Engineer: The target is coenzyme PQQ synthesis protein D (PqqD) from Rhodobacterales: MSKRYKTAGPDIVHEKFGDDLVVLNLASGQYFGLNTTGATLWEALIAGHSAAQIGADADTSTTAQAFADHLQNLNLIEIDESVADGAAYTQISLNEVPVIEVYDDLADLIVADPIHDVDAEAGWPKAPAEQS

The starting minibinder is: GKRFKSFKEIYELAKEGNYIEFLKQFLILFEYYEFDEKAKKEKKKMVRFLLEEGNTELGKKILLAIALAQSDPDRFPKAQDYLKELLKELEEEQ

The predicted pose of the binder on its target:
Amino acid sequence: MSKRYKTAGPDIVHEKFGDDLVVLNLASGQYFGLNTTGATLWEALIAGHSAAQIGADADTSTTAQAFADHLQNLNLIEIDESVADGAAYTQISLNEVPVIEVYDDLADLIVADPIHDVDAEAGWPKAPAEQS
Amino acid sequence: GKRFKSFKEIYELAKEGNYIEFLKQFLILFEYYEFDEKAKKEKKKMVRFLLEEGNTELGKKILLAIALAQSDPDRFPKAQDYLKELLKELEEEQ
């Protein structure tokens, strides 16, 4: 009944910067900025907690489920029926609407085919072969 | 005067696995400047090296900090602080 989630795959990486969260999809080159509320929900969802577990009240649980659906539509999380519900979760109430913004202006950095400009010979001293 | 290593010298630090000195130099590049096209290209090469041949976790963290800074100019100080804390963590591992 309650949906549980995991990140959509190893190409989904994320990090928290104070109250901000950034998520990257290394396969698509898109990245996403989440506000504090979105970051809190993201962390709980990928830890395996359902929206029903997360919300202290029905309105919060409904908002969390809608946000999870949005993250899934963005290909950032997917349903994982193998997730065990072992850890207790301290329920939350929301002060703001969770927000996620989509960006793609780093795609040429993120998605580029392997481009190796670091040459082993250029990166390491090479024994001199001649004198002049 | 303050001395800056060349992009090639910074690459060589990453290639040698000297990630502490690499990140010190990367922070200088990150701090001193507007994102110009040459610097973007060189940062891309450094990050790609880390992701493909070097310290993959470091590469991912640096890329996430770049993404934060590009999402909003007001978030640049948070990206810098994150990289400074990352450097501190690397120094503590030694």

Analyst: All structures and binding outcomes here are computed predictions, not measurements.

Engineer: What happens with the binder substitutions E12Q and A65Q? E12 in helix 1 has no stable target contact, and A65 in helix 4 only grazes target F17.

Analyst: This mutant ranks far worse, with no reliable bound arrangement. Glutamine may be too large beside F17, but the substitutions' effects can't be separated.

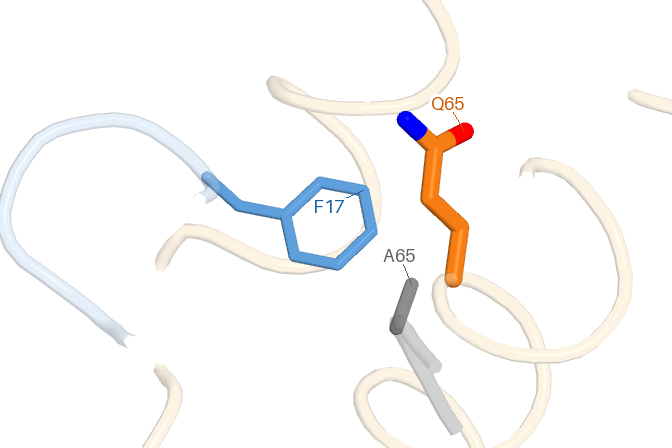
A65Q beside target F17, with the old side chain gray, the new one orange and the target blue. The close-ups each come from a single predicted structure, whose polar contacts are dashed; a bond that most other predictions lack is treated as absent in the text.

Engineer: And E16Q, at another helix 1 position with no lasting target contact?

Analyst: It ranks about the same. Glutamine also stays clear of the target, so the charge here probably matters little.

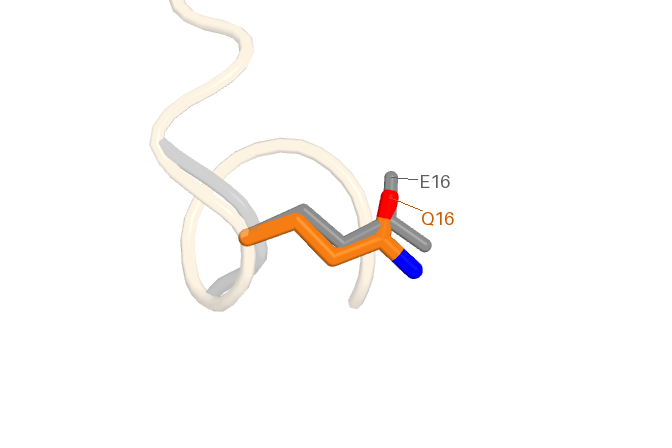
E16Q, with the old binder overlaid on the new pose and no target residue close enough to draw.

Engineer: Binder K78, in helix 5, forms a salt bridge with target D20. How does K78W fare?

Analyst: It is a far poorer predicted binder. Tryptophan lies against target F17, D20 and V22, but the binder shifts, and its L64 and S71 leave target F17 and Y103. The bulky ring can't replace the charge pair and may displace helix 4.

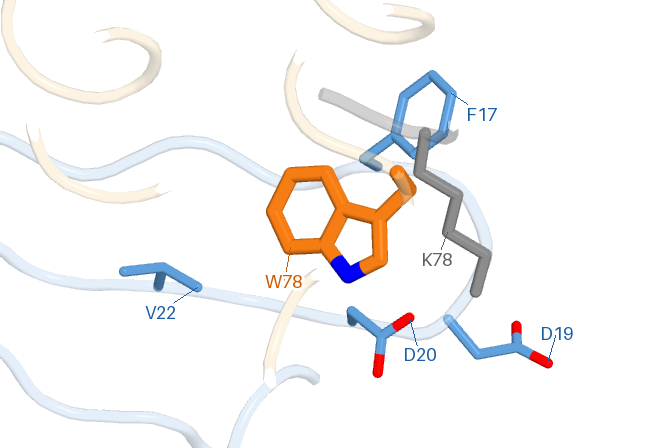
K78W with target F17, D19, D20 and V22.

Engineer: What about Y11P with K44R? Binder Y11 in helix 1 touches target V118, and K44 in helix 3 rests on target L109.

Analyst: Predicted binding is essentially unchanged. Proline gives up V118, while arginine keeps L109 and pairs with target D108. A loss and a gain may cancel, or neither may matter much.

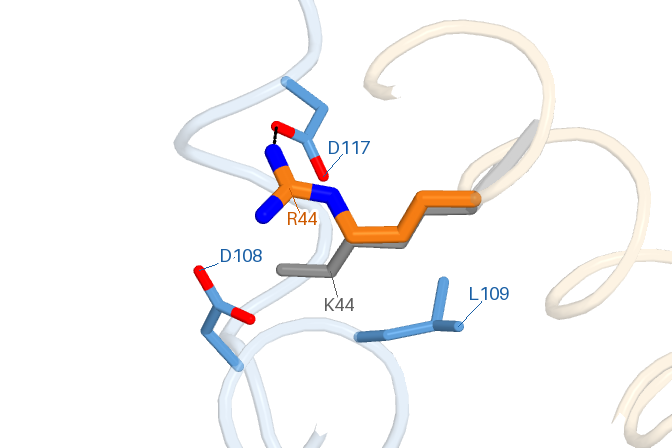
K44R with target D108, L109 and D117, the old binder overlaid on the new pose.

Engineer: Next are E52L and E53T in helix 3, where neither glutamate holds on to the target.

Analyst: The calculation disfavors them. Leucine reaches target P114 and threonine finds no partner. The binder moves, separating its L64 and Q70 from target V13 and L106, which may cost more than the new contact offers.

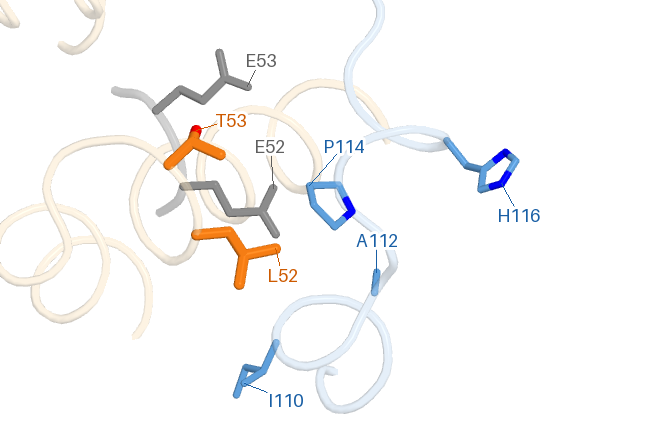
E52L and E53T with target I110, A112, P114 and H116.

Engineer: Binder L63, in helix 4, sits against target L24 and L109. What does L63E do?

Analyst: It is predicted to impair binding. Glutamate keeps L24 but loses L109, and the pose changes. A charge is probably unwelcome between these leucines.

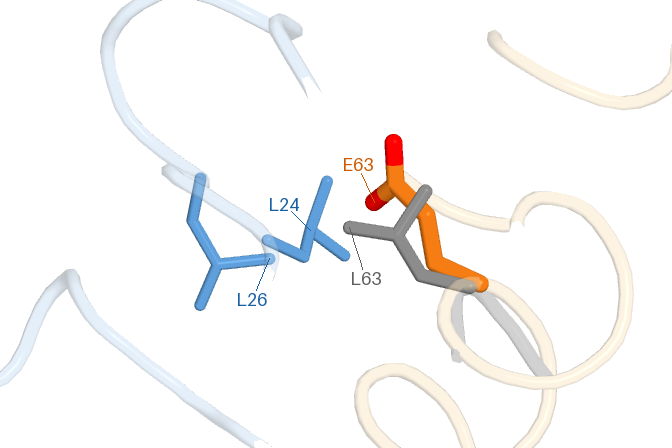
L63E with target L24 and L26, the old binder overlaid on the new pose.

Engineer: Suppose K44R comes with E52I, replacing the lysine on target L109 and a glutamate with no steady partner.

Analyst: The ranking hardly moves. Arginine touches target L106 and L109, this time without the D108 salt bridge, and isoleucine stays off the target. Arginine seems tolerated, with no clear benefit in either pairing.

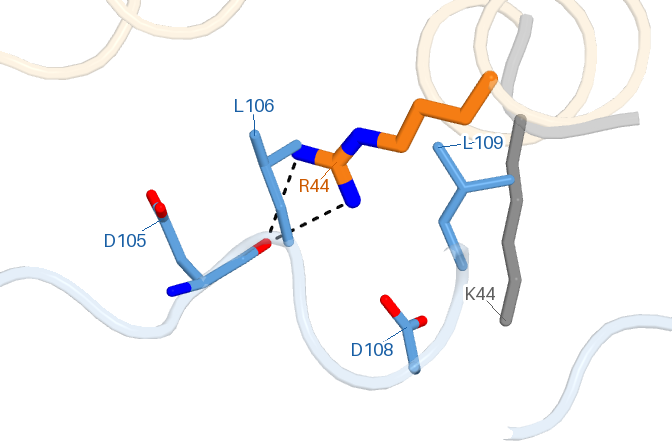
K44R with target D105, L106, D108 and L109, the old binder overlaid on the new pose.

Engineer: How about L64Q? This helix 4 leucine nestles among target V13, H14, E15, F17 and V22.

Analyst: The mutant is expected to be a weaker binder. Glutamine touches target E15, F17 and L24 but loses V13, H14 and V22. Its polar amide likely suits this largely hydrophobic strand surface less well.

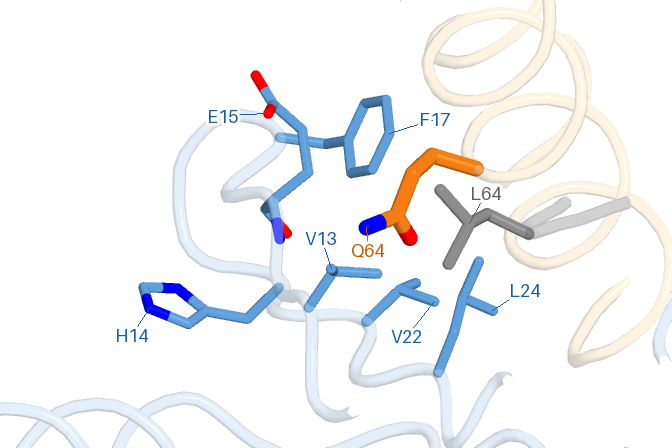
L64Q with target V13, H14, E15, F17, V22 and L24.

Engineer: Does L63K behave differently, putting a positive charge where leucine meets target L24 and L109?

Analyst: It ranks far worse. Lysine lies along target L24 and L26, the binder shifts, and its Q70 leaves target L106. Both charges fare poorly, suggesting that this position needs a nonpolar side chain.

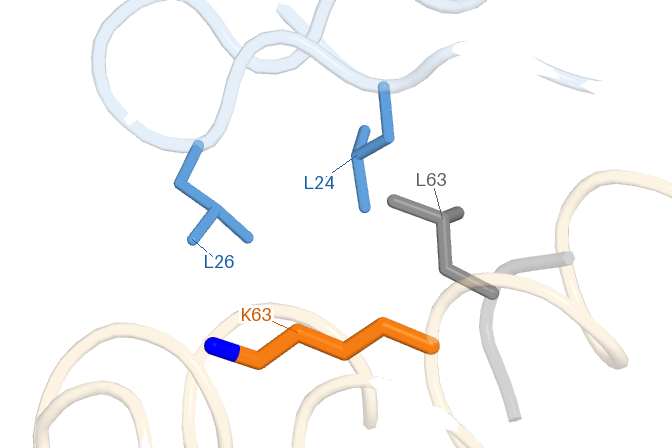
L63K with target L24 and L26, the old binder overlaid on the new pose.

Engineer: Now K45Y and E52P, both in helix 3. Binder K45 forms a salt bridge with target D117, while E52 has no regular contact.

Analyst: Together they make a poorer predicted binder. Tyrosine meets target W124, proline has no partner, and the pose shifts, parting binder L63 from target L109. Proline may distort the helix, though its effect isn't isolated. The lost salt bridge is a doubtful explanation, since it also vanishes in both K44R mutants.

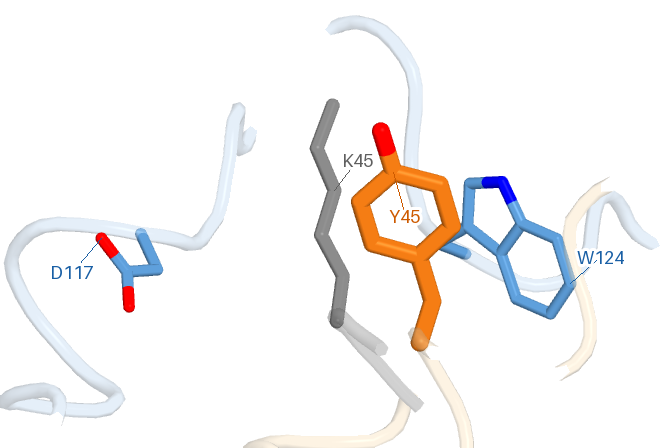
K45Y with target D117 and W124.

Engineer: Binder Y82, in helix 5, touches target E15 and F17 and hydrogen-bonds to E15. What comes of Y82F?

Analyst: It is predicted to improve binding and becomes the best design so far. The ring keeps both contacts, and binder K61 now forms a salt bridge with E15. Removing the hydroxyl may free that glutamate for a charged partner. Binder K45 again loses target D117, apparently at little cost.

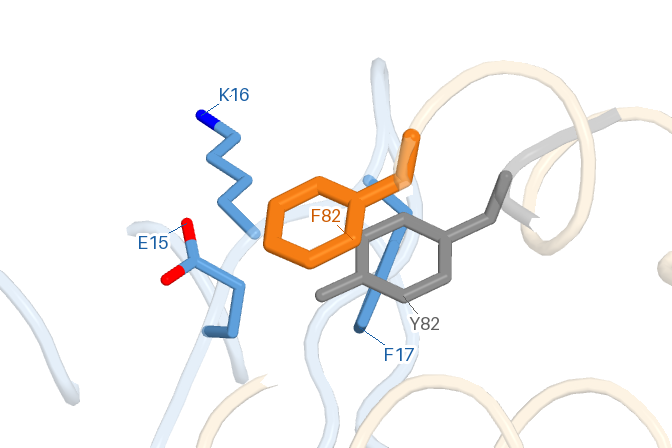
Y82F with target E15, K16 and F17.

Engineer: On that design, what does K61E do to the helix 4 lysine paired with target E15?

Analyst: The calculation strongly disfavors it and yields no trustworthy pose. Repulsion between the glutamates is the likely reason, which supports a role for that salt bridge.

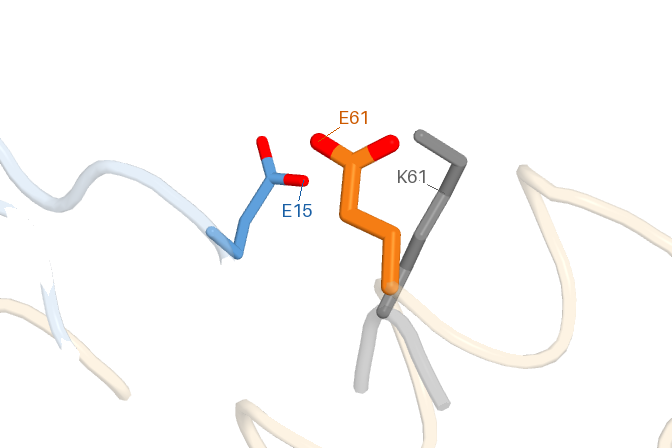
K61E with target E15.

Engineer: What if F7Y and K38V join Y82F? Binder F7 in helix 1 touches target A122, and K38 in helix 3 has no persistent contact.

Analyst: This mutant ranks better, so both carry forward. Tyrosine lies against target W124, and valine just brushes target G123. The binder repositions, and its K44 hydrogen-bonds to the backbone of target D108 and V111. Those bonds may explain the gain, but neither substitution can be credited alone.

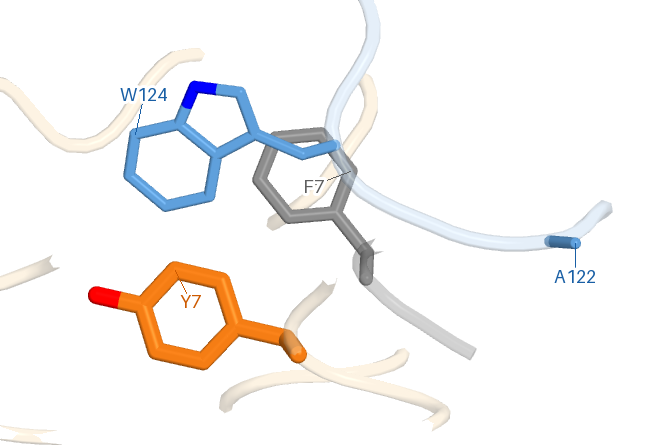
F7Y with target A122 and W124.

Engineer: Then L64Y? In the best design so far, this leucine contacts target V13, H14, E15, F17, V22 and L24.

Analyst: A much weaker binder is expected. Tyrosine keeps most of those neighbors and hydrogen-bonds to the backbone of target H14, but loses V22. The pose shifts, and binder K44 loses its backbone bonds. Taken with L64Q, this suggests a site that selects for both size and nonpolar character.

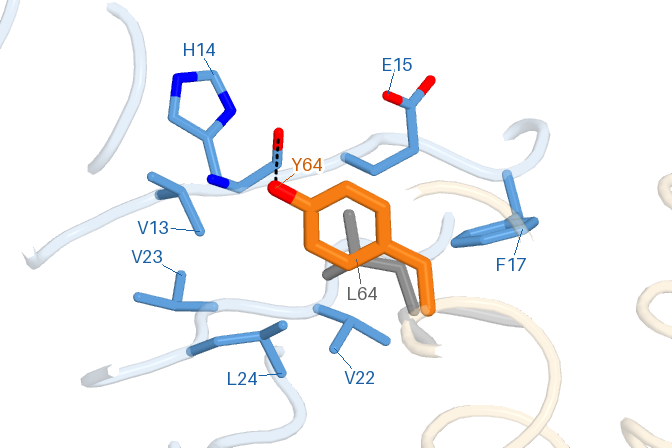
L64Y with target V13, H14, E15, F17, V22, V23 and L24.

Engineer: Binder V47, in helix 3, leans on target L109. How does V47Y compare?

Analyst: The calculation favors it, making it the best design so far. Tyrosine stays on L109 while binder L63 and I66 withdraw from it, and binder L51 gains target L26. The larger ring may take over covering L109, although the contacts don't fully explain the gain.

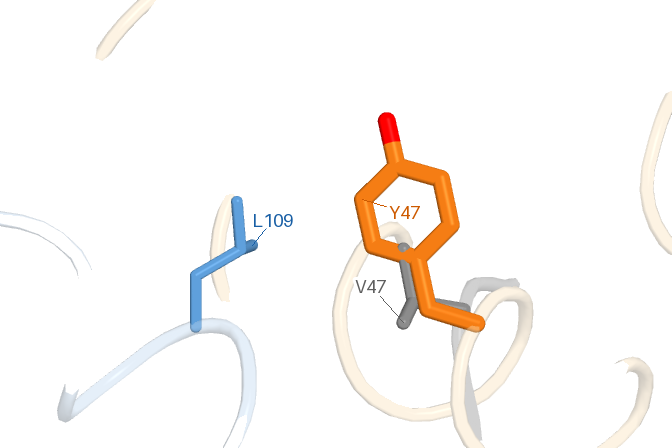
V47Y with target L109.

Engineer: And L68Y, where the helix 4 leucine touches target F17, D20 and V22?

Analyst: It ranks about level, so leucine stays. Tyrosine keeps those contacts and hydrogen-bonds to D20, but binder R75 loses its packing against D20 and binder K78 its salt bridge there. One polar interaction seems to be traded for another.

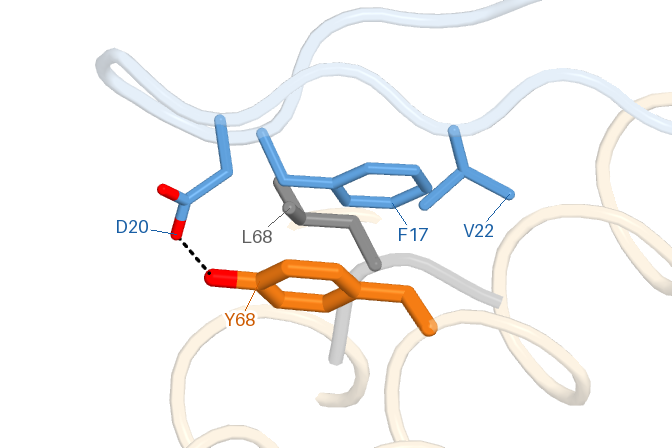
L68Y with target F17, D20 and V22.

Engineer: Which design comes out best overall?

Analyst: The one carrying F7Y, K38V, V47Y and Y82F. It ranks far better than the start and has a confidently predicted interface: GKRFKSYKEIYELAKEGNYIEFLKQFLILFEYYEFDEVAKKEKKKMYRFLLEEGNTELGKKILLAIALAQSDPDRFPKAQDFLKELLKELEEEQ

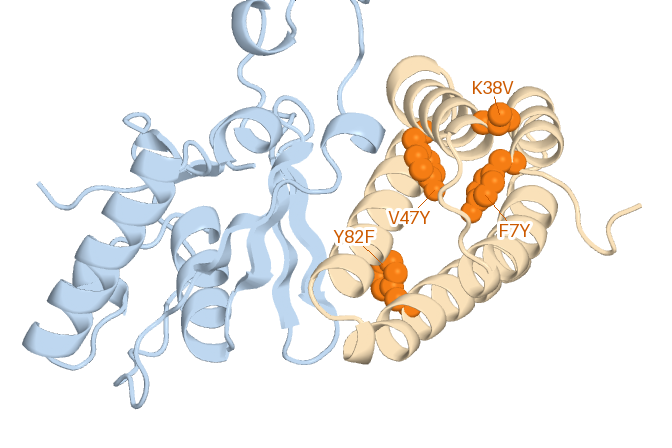
The final complex, with the target pale blue, the binder pale orange and side chains that differ from the start as orange spheres.

Engineer: What does this target want from a binder?

Analyst: The predictions favor a nonpolar helix 4 face against the target's strands. Binder position 64 prefers leucine to glutamine or tyrosine, 63 prefers leucine to either charge, and 68 accepts leucine or tyrosine. Alanine at 65 is the cautious choice beside target F17.

Around that core, the target's acids favor positive partners: binder K61 for E15, and binder K78, alongside R75, for D20. Phenylalanine is preferred to tyrosine at binder position 82. On helix 3, tyrosine at 47 covers target L109, while binder K44 and R48 hydrogen-bond to the backbone of target D108, V111 and I110.

The calculations argue against charge at binder position 63, an acid at 61, and bulky rings at 64 or 78. An added contact is no predicted gain if it comes at the expense of this core.